Student: The target is a DUF1902 domain-containing protein from Alphaproteobacteria: MKRDSITVQAIWDDEAHVWVASSTDIDGLAVEAETVEQLRIKVVDAISDLIELNGLAFDAREISVHILADHMAKVPNPSF

The starting antibody Fv, with its heavy (H:) and light (L:) chains each numbered sequentially, is: VH: QVQLVQSGAEVKKPGASVKVSCKASGYTYTSYYINWVRQAPGQGLEWIGWIDPYDGSTKYNEKFKGRVTMTRDTSISTAYMELSRLRSDDTAVYYCATPRSHIGLALHYWGQGTLVTVSS VL: DIQMTQSPSSLSASVGDRVTITCKASQNVYNRLAWFQQKPGKAPKALIYSISNLQSGVPSRFSGSGSGTDFTLTISSLQPEDFATYYCQQYRGLSVTFGQGTKLEIK

Predicted complex (target, then binder):
Amino acid sequence: MKRDSITVQAIWDDEAHVWVASSTDIDGLAVEAETVEQLRIKVVDAISDLIELNGLAFDAREISVHILADHMAKVPNPSF
Amino acid sequence: QVQLVQSGAEVKKPGASVKVSCKASGYTYTSYYINWVRQAPGQGLEWIGWIDPYDGSTKYNEKFKGRVTMTRDTSISTAYMELSRLRSDDTAVYYCATPRSHIGLALHYWGQGTLVTVSS
Amino acid sequence: DIQMTQSPSSLSASVGDRVTITCKASQNVYNRLAWFQQKPGKAPKALIYSISNLQSGVPSRFSGSGSGTDFTLTISSLQPEDFATYYCQQYRGLSVTFGQGTKLEIK
Repeated sequence: MKRDSITVQAIWDDEAHVWVASSTDIDGLAVEAETVEQLRIKVVDAISDLIELNGLAFDAREISVHILADHMAKVPNPSF
Repeated sequence: QVQLVQSGAEVKKPGASVKVSCKASGYTYTSYYINWVRQAPGQGLEWIGWIDPYDGSTKYNEKFKGRVTMTRDTSISTAYMELSRLRSDDTAVYYCATPRSHIGLALHYWGQGTLVTVSS
Repeated sequence: DIQMTQSPSSLSASVGDRVTITCKASQNVYNRLAWFQQKPGKAPKALIYSISNLQSGVPSRFSGSGSGTDFTLTISSLQPEDFATYYCQQYRGLSVTFGQGTKLEIK
């Protein structure tokens, strides 16, 4: 078996003011949260639910979840 | 089993307010948003907004902002939606609906609907 | 706001036909796309969540596909009990928009 980890991509939605989480490693993941800390908790719970609902099989007793958060910010240039 | 049971049909005059209740029971439901959706006769589904029963926070469809108030009473697992300054085009069946668990806002569980008729 | 446009608005088909209904989003909704069936006088019934995940108890003749902005509900062999109106729902960013619905008439 090839799976013992799931990578989750999180991007910031400026209009909704939430982190938006998705993954190509697990079908059906659709989680949003206001902070990365909240997102981590919700993502772990959602993955647990999806594994049970979809009958997914993993080799390890624990499944590693890698959350990659990407957010771009701007700093006003003090020279202007 | 998650069940959403709504209050009974209402007849109102223009300008009045209506408050519809939605009592939740059953399977693990307390962390999930209670959504309100309406359907005018012969028309499609229209989202009004949600309330988080945990902390009472809300998000409203902009169309209804200023006329809708969502509240809840956690001691009886009940959410409320109040719509004020009613017009005849507010005549609709009002549903409460909630997603399943932690997989987003895909609305899986639905109440039976509450008919609100607004006529002079 | 994200607008959801379904097509066709209505269609007629025979038992055994393969039926497709499309839903287009005005913006990328990622995988936050669900499908519902509604029969007259009843609340909507959930069919599919996250584009292609079939809800428990929904017949396997129903399937969903698509990505981003373009989505399809397929009924592989239409049955008499499939007479209904079908809705798509987007749920990106903790907000909800429904398509306008597609009325499916049998025969």

Tutor: Every structure and effect here comes from comparing computed predictions, not from measurement.

Student: Should I prioritize H:S101K with L:R32F when choosing which binders to make?

Tutor: No, predicted binding falls. In the starting design, H:S101 hydrogen-bonds to target D49, while L:R32 forms a salt bridge with target E32 and hydrogen-bonds to the backbone of A21 and V31. Phenylalanine cannot supply those polar links, but the mutant has no reliable placement, so neither mutation can be singled out. The start remains the working design.

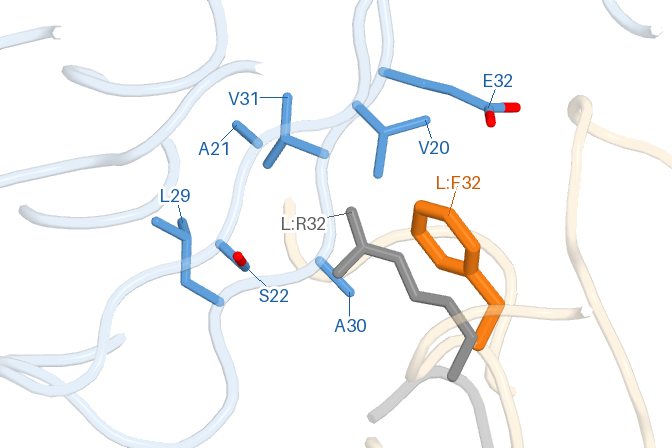
L:R32F beside target V20, A21 and A30 to E32, with the old side chain gray, the new one orange and target residues blue. Here and below, any dashes link polar atoms that lie close in one sampled model; the text goes by what most predictions agree on, which may be fewer bonds.

Student: Does L:N31V with L:S50L hurt or help binding?

Tutor: It is predicted to hurt. L:N31 and L:S50 hydrogen-bond to the target backbone at L29 and G28, respectively. The mutant's position is uncertain, but hydrocarbon side chains would plausibly leave those backbone groups without partners.

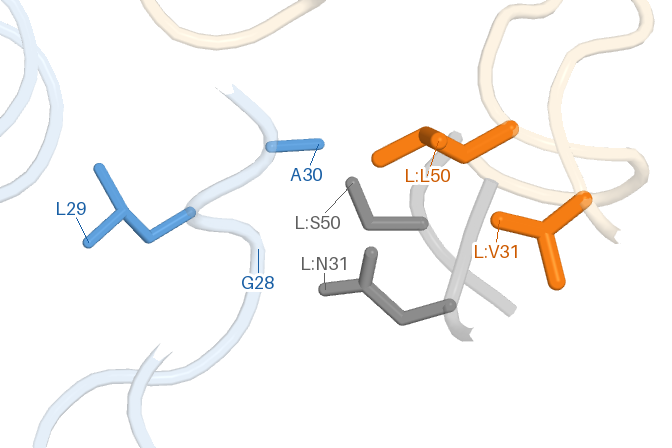
L:S50L and L:N31V beside target G28, L29 and A30.

Student: What happens if we go with L:S50I and L:G93A?

Tutor: Modelled binding gets weaker, and no dependable complex emerges. Isoleucine removes the hydroxyl that bonds to target G28 and adds a branched side chain at close quarters. L:G93 only grazes target A16, V18 and E32, though alanine could also restrict the shape of its loop.

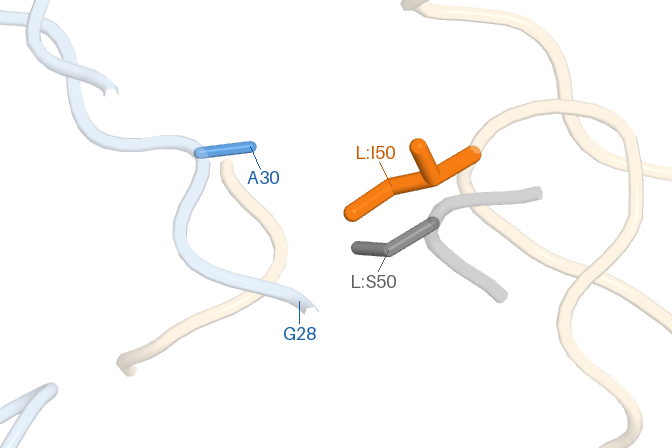
L:S50I beside target G28 and A30.

Student: Would leaving L:N53W with L:L94S off the panel mean missing a better binder?

Tutor: No, binding is expected to decline. L:L94 rests against target E32, and serine offers less surface there. L:N53 just brushes target D27, G28 and N54, a polar patch that may not suit tryptophan. Both are inferences, since this mutant cannot be placed with confidence.

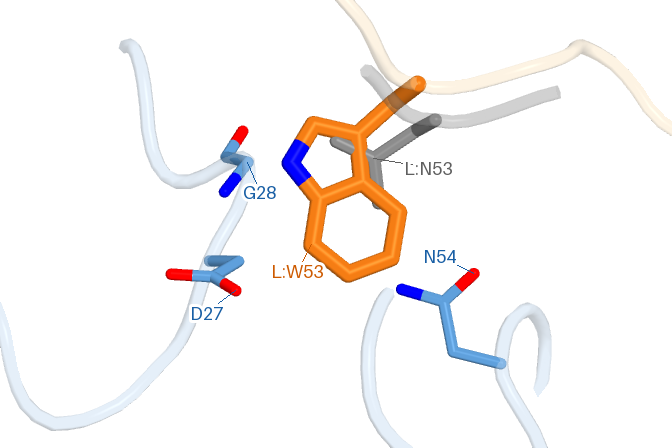
L:N53W beside target D27, G28 and N54.

Student: What verdict would you give H:H102Y with L:Y91F?

Tutor: Favorable; predicted binding goes up, and this becomes the working design. H:H102 lies against target D45 and A46, whereas the tyrosine covers A46, L50 and L53, a hydrophobic helical patch suited to its ring, and bonds backbone to backbone with A30. L:F91 stays marginal, skimming target E32 instead of A30. The antibody also shifts: H:S31 and H:Y33 gain hydrogen bonds to target D45 and the E32 backbone, while L:N31 loses its bond to L29. The gain belongs to the pair.

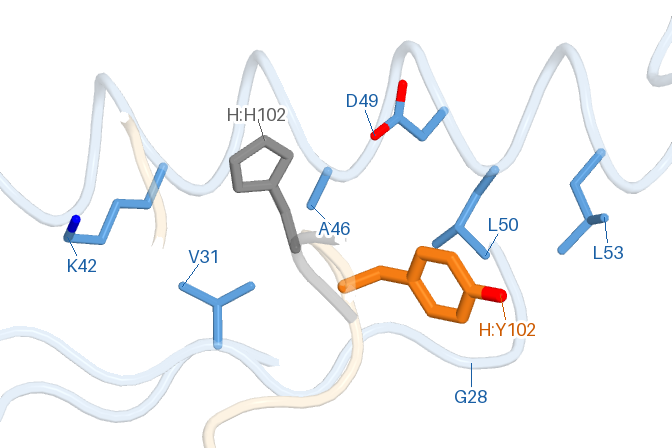
H:H102Y among target A46, D49, L50 and L53.

Student: Is H:D55L with H:Y102I a stronger binder than the working design, or a weaker one?

Tutor: A weaker one, by prediction. Isoleucine still covers target A46, L50 and L53, but the backbone bond to A30 goes. Leucine cannot keep the hydrogen bond from H:D55 to target Q38. The new H:S31 and H:Y33 bonds also disappear, and renewed light-chain contacts apparently do not compensate.

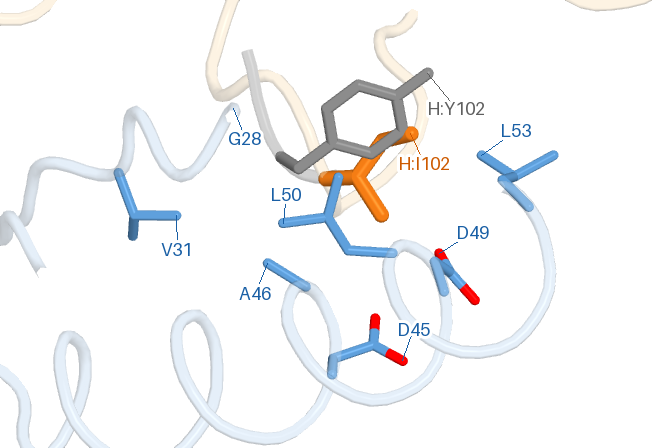
H:Y102I among target A46, D49, L50 and L53.

Student: Does H:Y33E with H:D52E deserve priority?

Tutor: Yes, computed binding rises, and both mutations join the working design. Beforehand, H:Y33 leans on target K42 and bonds to the E32 backbone, while H:D52 makes the salt bridge to K42. Now H:E33 takes over that bridge, and H:E52 has no lasting contact. L:N31 and L:R32 also regain bonds to the target backbone at L29 and A21. Moving the charge pair may let the light chain seat better, despite lost contacts from H:S31 and H:Y54.

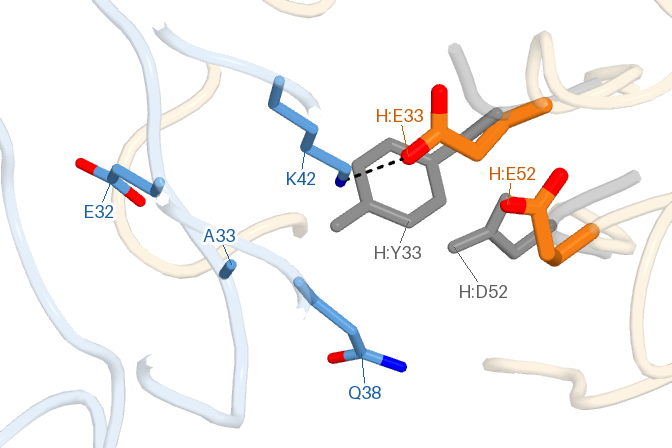
H:Y33E and H:D52E near target E32, Q38 and K42.

Student: Say whether H:S101G with L:N31T hurts or helps.

Tutor: It hurts badly in the prediction, leaving no trustworthy arrangement. Glycine lacks the hydroxyl of H:S101, the partner of target D49, and may loosen the loop. Threonine is polar, but shorter than asparagine and branched, so it may miss the target's L29 backbone.

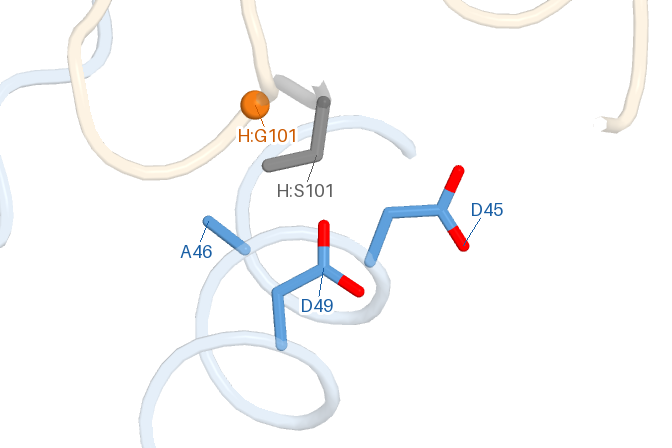
H:S101G beside target D45, A46 and D49.

Student: What happens to binding with L:N31G and L:R32Y?

Tutor: It is predicted to get much weaker. The original pair bonds to the target backbone at A21, L29 and V31 and makes a salt bridge with E32. Removing the amide and the positive charge together may undo that network, although the mutant's structure is too uncertain to confirm it.

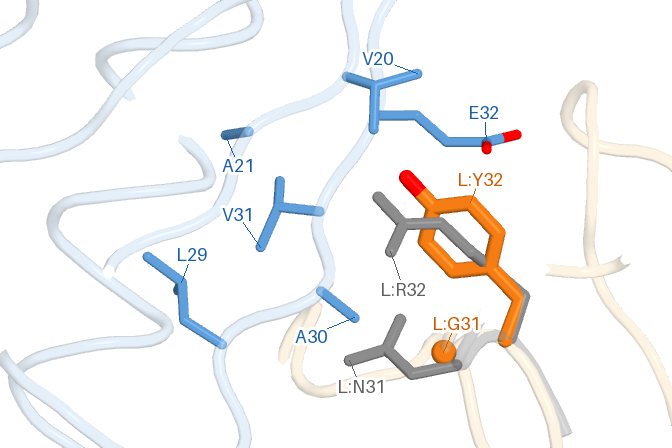
L:R32Y and L:N31G beside target V20, A21 and L29 to E32.

Student: If the panel omits H:R100S with L:R92N, do I miss a better binder?

Tutor: No, expected binding drops sharply, with no clear binding mode. H:R100 makes only glancing contact with target D49 and L53, whereas L:R92 forms salt bridges with D13 and E15. Losing the charge facing that acidic patch seems the likelier cause, but it is not isolated.

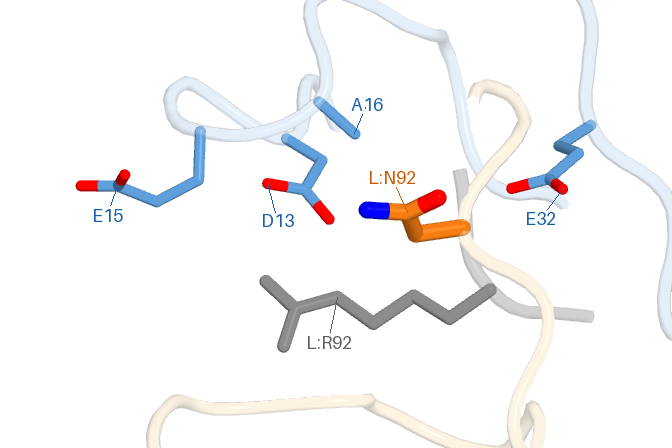
L:R92N near target D13, E15, A16 and E32.

Student: What is your verdict on H:S101L with L:N53F?

Tutor: Unfavorable; modelled binding goes down. Leucine trades the hydrogen bond to target D49 for contact with D45, and phenylalanine sits more fully against target D27 and G28 than asparagine does. Both put nonpolar groups against aspartates, probably a poor exchange. L:R32 also loses its bond to target A21.

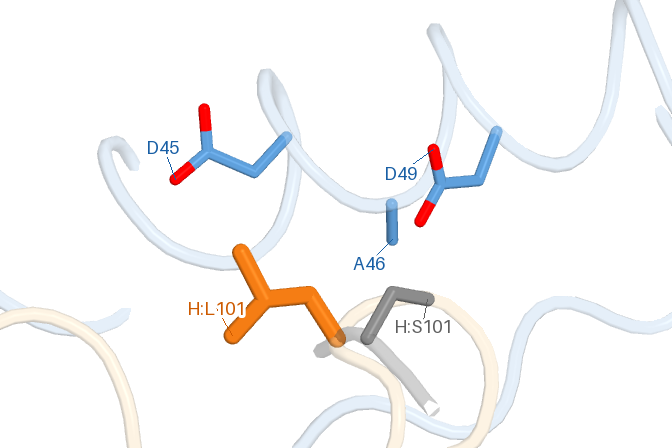
H:S101L beside target D45, A46 and D49.

Student: Which better describes H:D55G with L:G93D, stronger or weaker than the working design?

Tutor: Weaker, as computed. Glycine at H:55 gives up only a faint contact with target Q38. L:D93 keeps its backbone bond to target E32 and touches A16, but brings negative charge close to D13 and E32. L:R92 also loses its bridge to target E15. Repulsion plausibly outweighs a backbone bond gained between H:G104 and target A30.

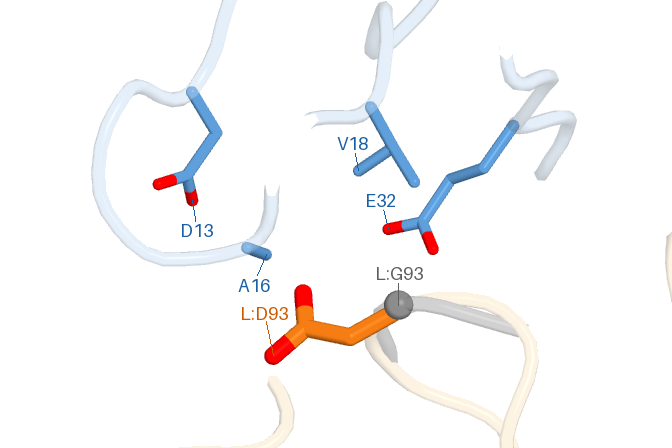
L:G93D among target D13, A16, V18 and E32.

Student: Should I prioritize H:P99L with L:R32F?

Tutor: Yes, predicted binding rises, and the working design takes both. Phenylalanine gives up arginine's salt bridge and hydrogen bonds, but lies across target V20, A30, V31 and E32, a largely nonpolar surface. Neither residue at H:99 holds a target contact, so replacing proline may act through loop shape. Elsewhere, H:I103 settles against target A46 and D49, and L:Y30 bonds to D13. L:R32F also appears in the first, weaker mutant, so its partner mutation or the surrounding design seems to matter.

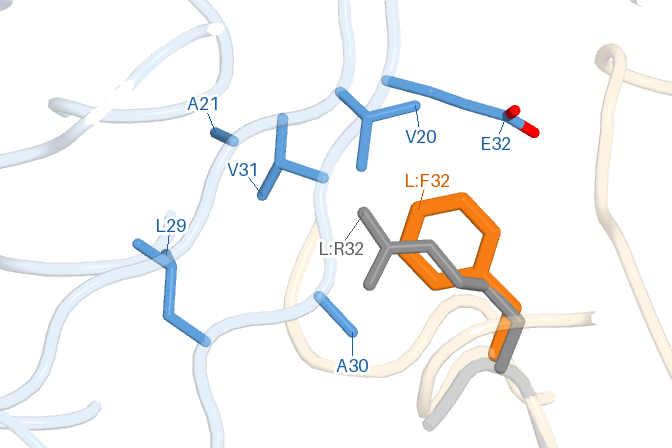
L:R32F beside target V20, A30, V31 and E32.

Student: Does L:N31E with L:F91V help or hurt?

Tutor: It hurts predicted binding. Glutamate loses asparagine's bond to the target's L29 backbone and hardly reaches A30, perhaps because it is longer and cannot donate a hydrogen bond. Position L:91 only skims target E32 either way. Bonds from H:Y102 to target D45 and from L:N53 to D27 also go.

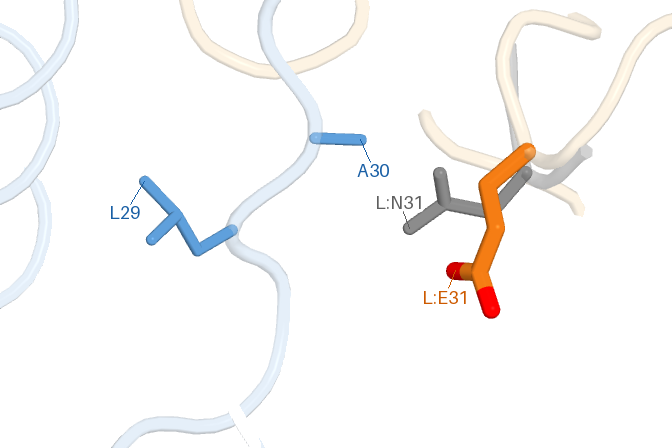
L:N31E beside target L29 and A30.

Student: What happens if we choose L:R92H with L:L94K?

Tutor: Predicted binding is roughly unchanged, so the working design stays. Histidine replaces the salt bridges to target D13 and E15 with hydrogen bonds to D13 and E32. Lysine gains a bridge to target E34, but gives up leucine's contact with V18 and its backbone bond to E32. Heavy-chain links to target K42, D45 and D49 are lost too. The gains and losses seem to cancel.

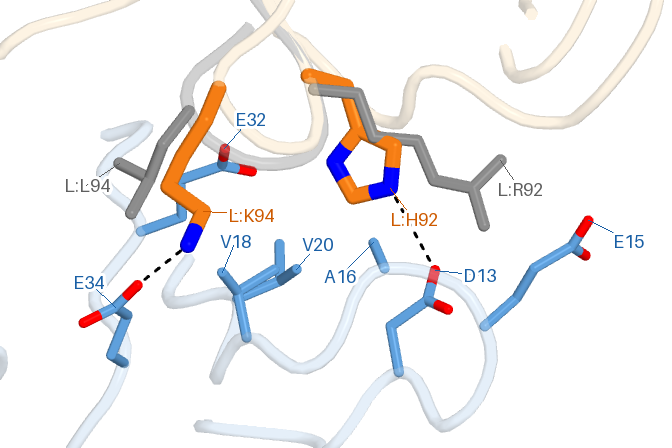
L:R92H and L:L94K near target D13, E15, V18, E32 and E34.

Student: Would a panel without the L:G93N and L:L94K mutant be missing a better binder?

Tutor: No, computed binding declines steeply. Lysine again pairs with target E34, and the same heavy-chain links go. This time L:N93 touches target A16 but loses glycine's backbone bond, so neither L:93 nor L:94 holds E32. Since the previous mutant tolerates L:L94K, suspicion falls on L:G93N or the combination, though L:R92H may be compensating there.

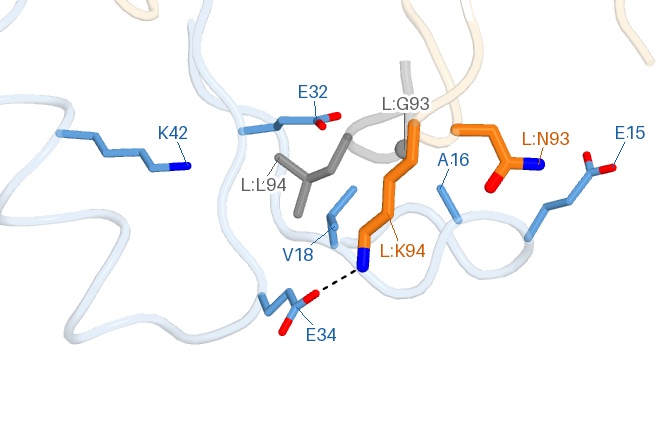
L:L94K and L:G93N near target A16, V18, E32 and E34.

Student: How would you judge H:Y32F with L:S50R?

Tutor: Strongly unfavorable; modelled binding goes far down. Without its hydroxyl, the ring at H:32 loses both its hydrogen bond and its packing with target D45. Arginine preserves serine's contacts with target G28, yet H:S101 and H:Y102 lose their bonds to D49 and D45. The hold on the helix appears to loosen, whether from the missing hydroxyl, arginine's bulk or both.

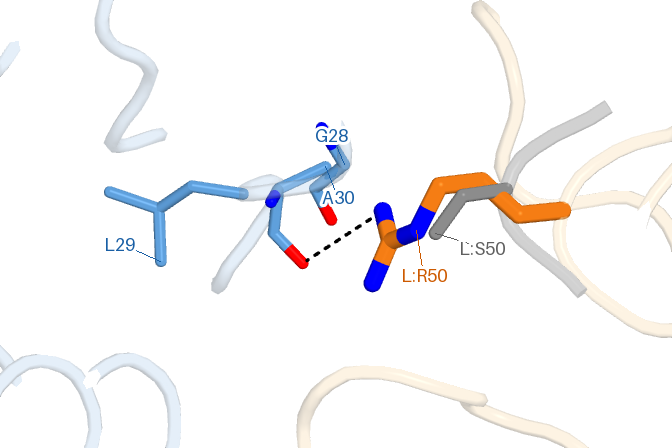
L:S50R beside target G28, L29 and A30.

Student: Which design comes out best overall?

Tutor: The one carrying H:Y33E, H:D52E, H:P99L, H:H102Y, L:R32F and L:Y91F. It is predicted to bind far better than the start, with moderate confidence in its interface: VH: QVQLVQSGAEVKKPGASVKVSCKASGYTYTSYEINWVRQAPGQGLEWIGWIEPYDGSTKYNEKFKGRVTMTRDTSISTAYMELSRLRSDDTAVYYCATLRSYIGLALHYWGQGTLVTVSS VL: DIQMTQSPSSLSASVGDRVTITCKASQNVYNFLAWFQQKPGKAPKALIYSISNLQSGVPSRFSGSGSGTDFTLTISSLQPEDFATYYCQQFRGLSVTFGQGTKLEIK

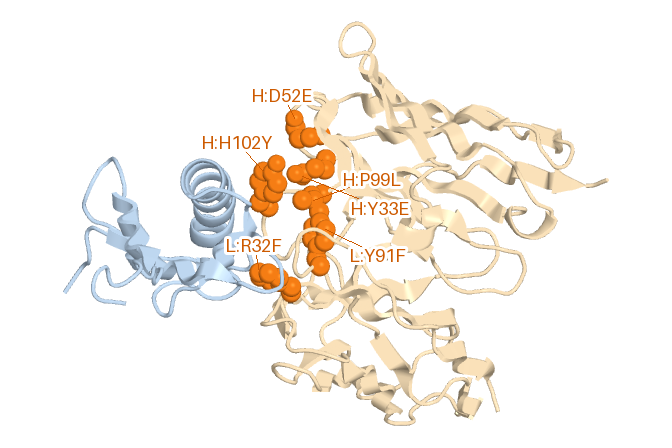
The whole final complex, with the target pale blue, the binder pale orange and side chains that differ from the start as orange spheres.

Student: So what does this target want from a binder?

Tutor: Along the target's helix, the predictions favor polar partners for the charged residues: an acid at H:33 for K42, tyrosine at H:32 for D45 and serine at H:101 for D49. Larger side chains supply the packing, with H:Y102 ending up against target K42 and D45, and H:I103 against A46, D49 and L50.

On the light chain, they favor compact polar residues, L:S50 and L:N31, for the target backbone at G28 and L29. Phenylalanine at L:32 suits the patch around target V20 and A30, at least alongside H:P99L. Facing target D13, E15 and E32, they favor a positive or hydrogen-bonding side chain at L:92, then L:G93 and L:L94, whose backbones bond to E32.

Because the mutations come in pairs, these preferences are inferences. The predictions argue against bulk at L:50, replacing L:N31, H:S101 or L:G93, bringing an acid close to target D13 and E32, and trading hydrogen bonds to the target's aspartates for nonpolar contact.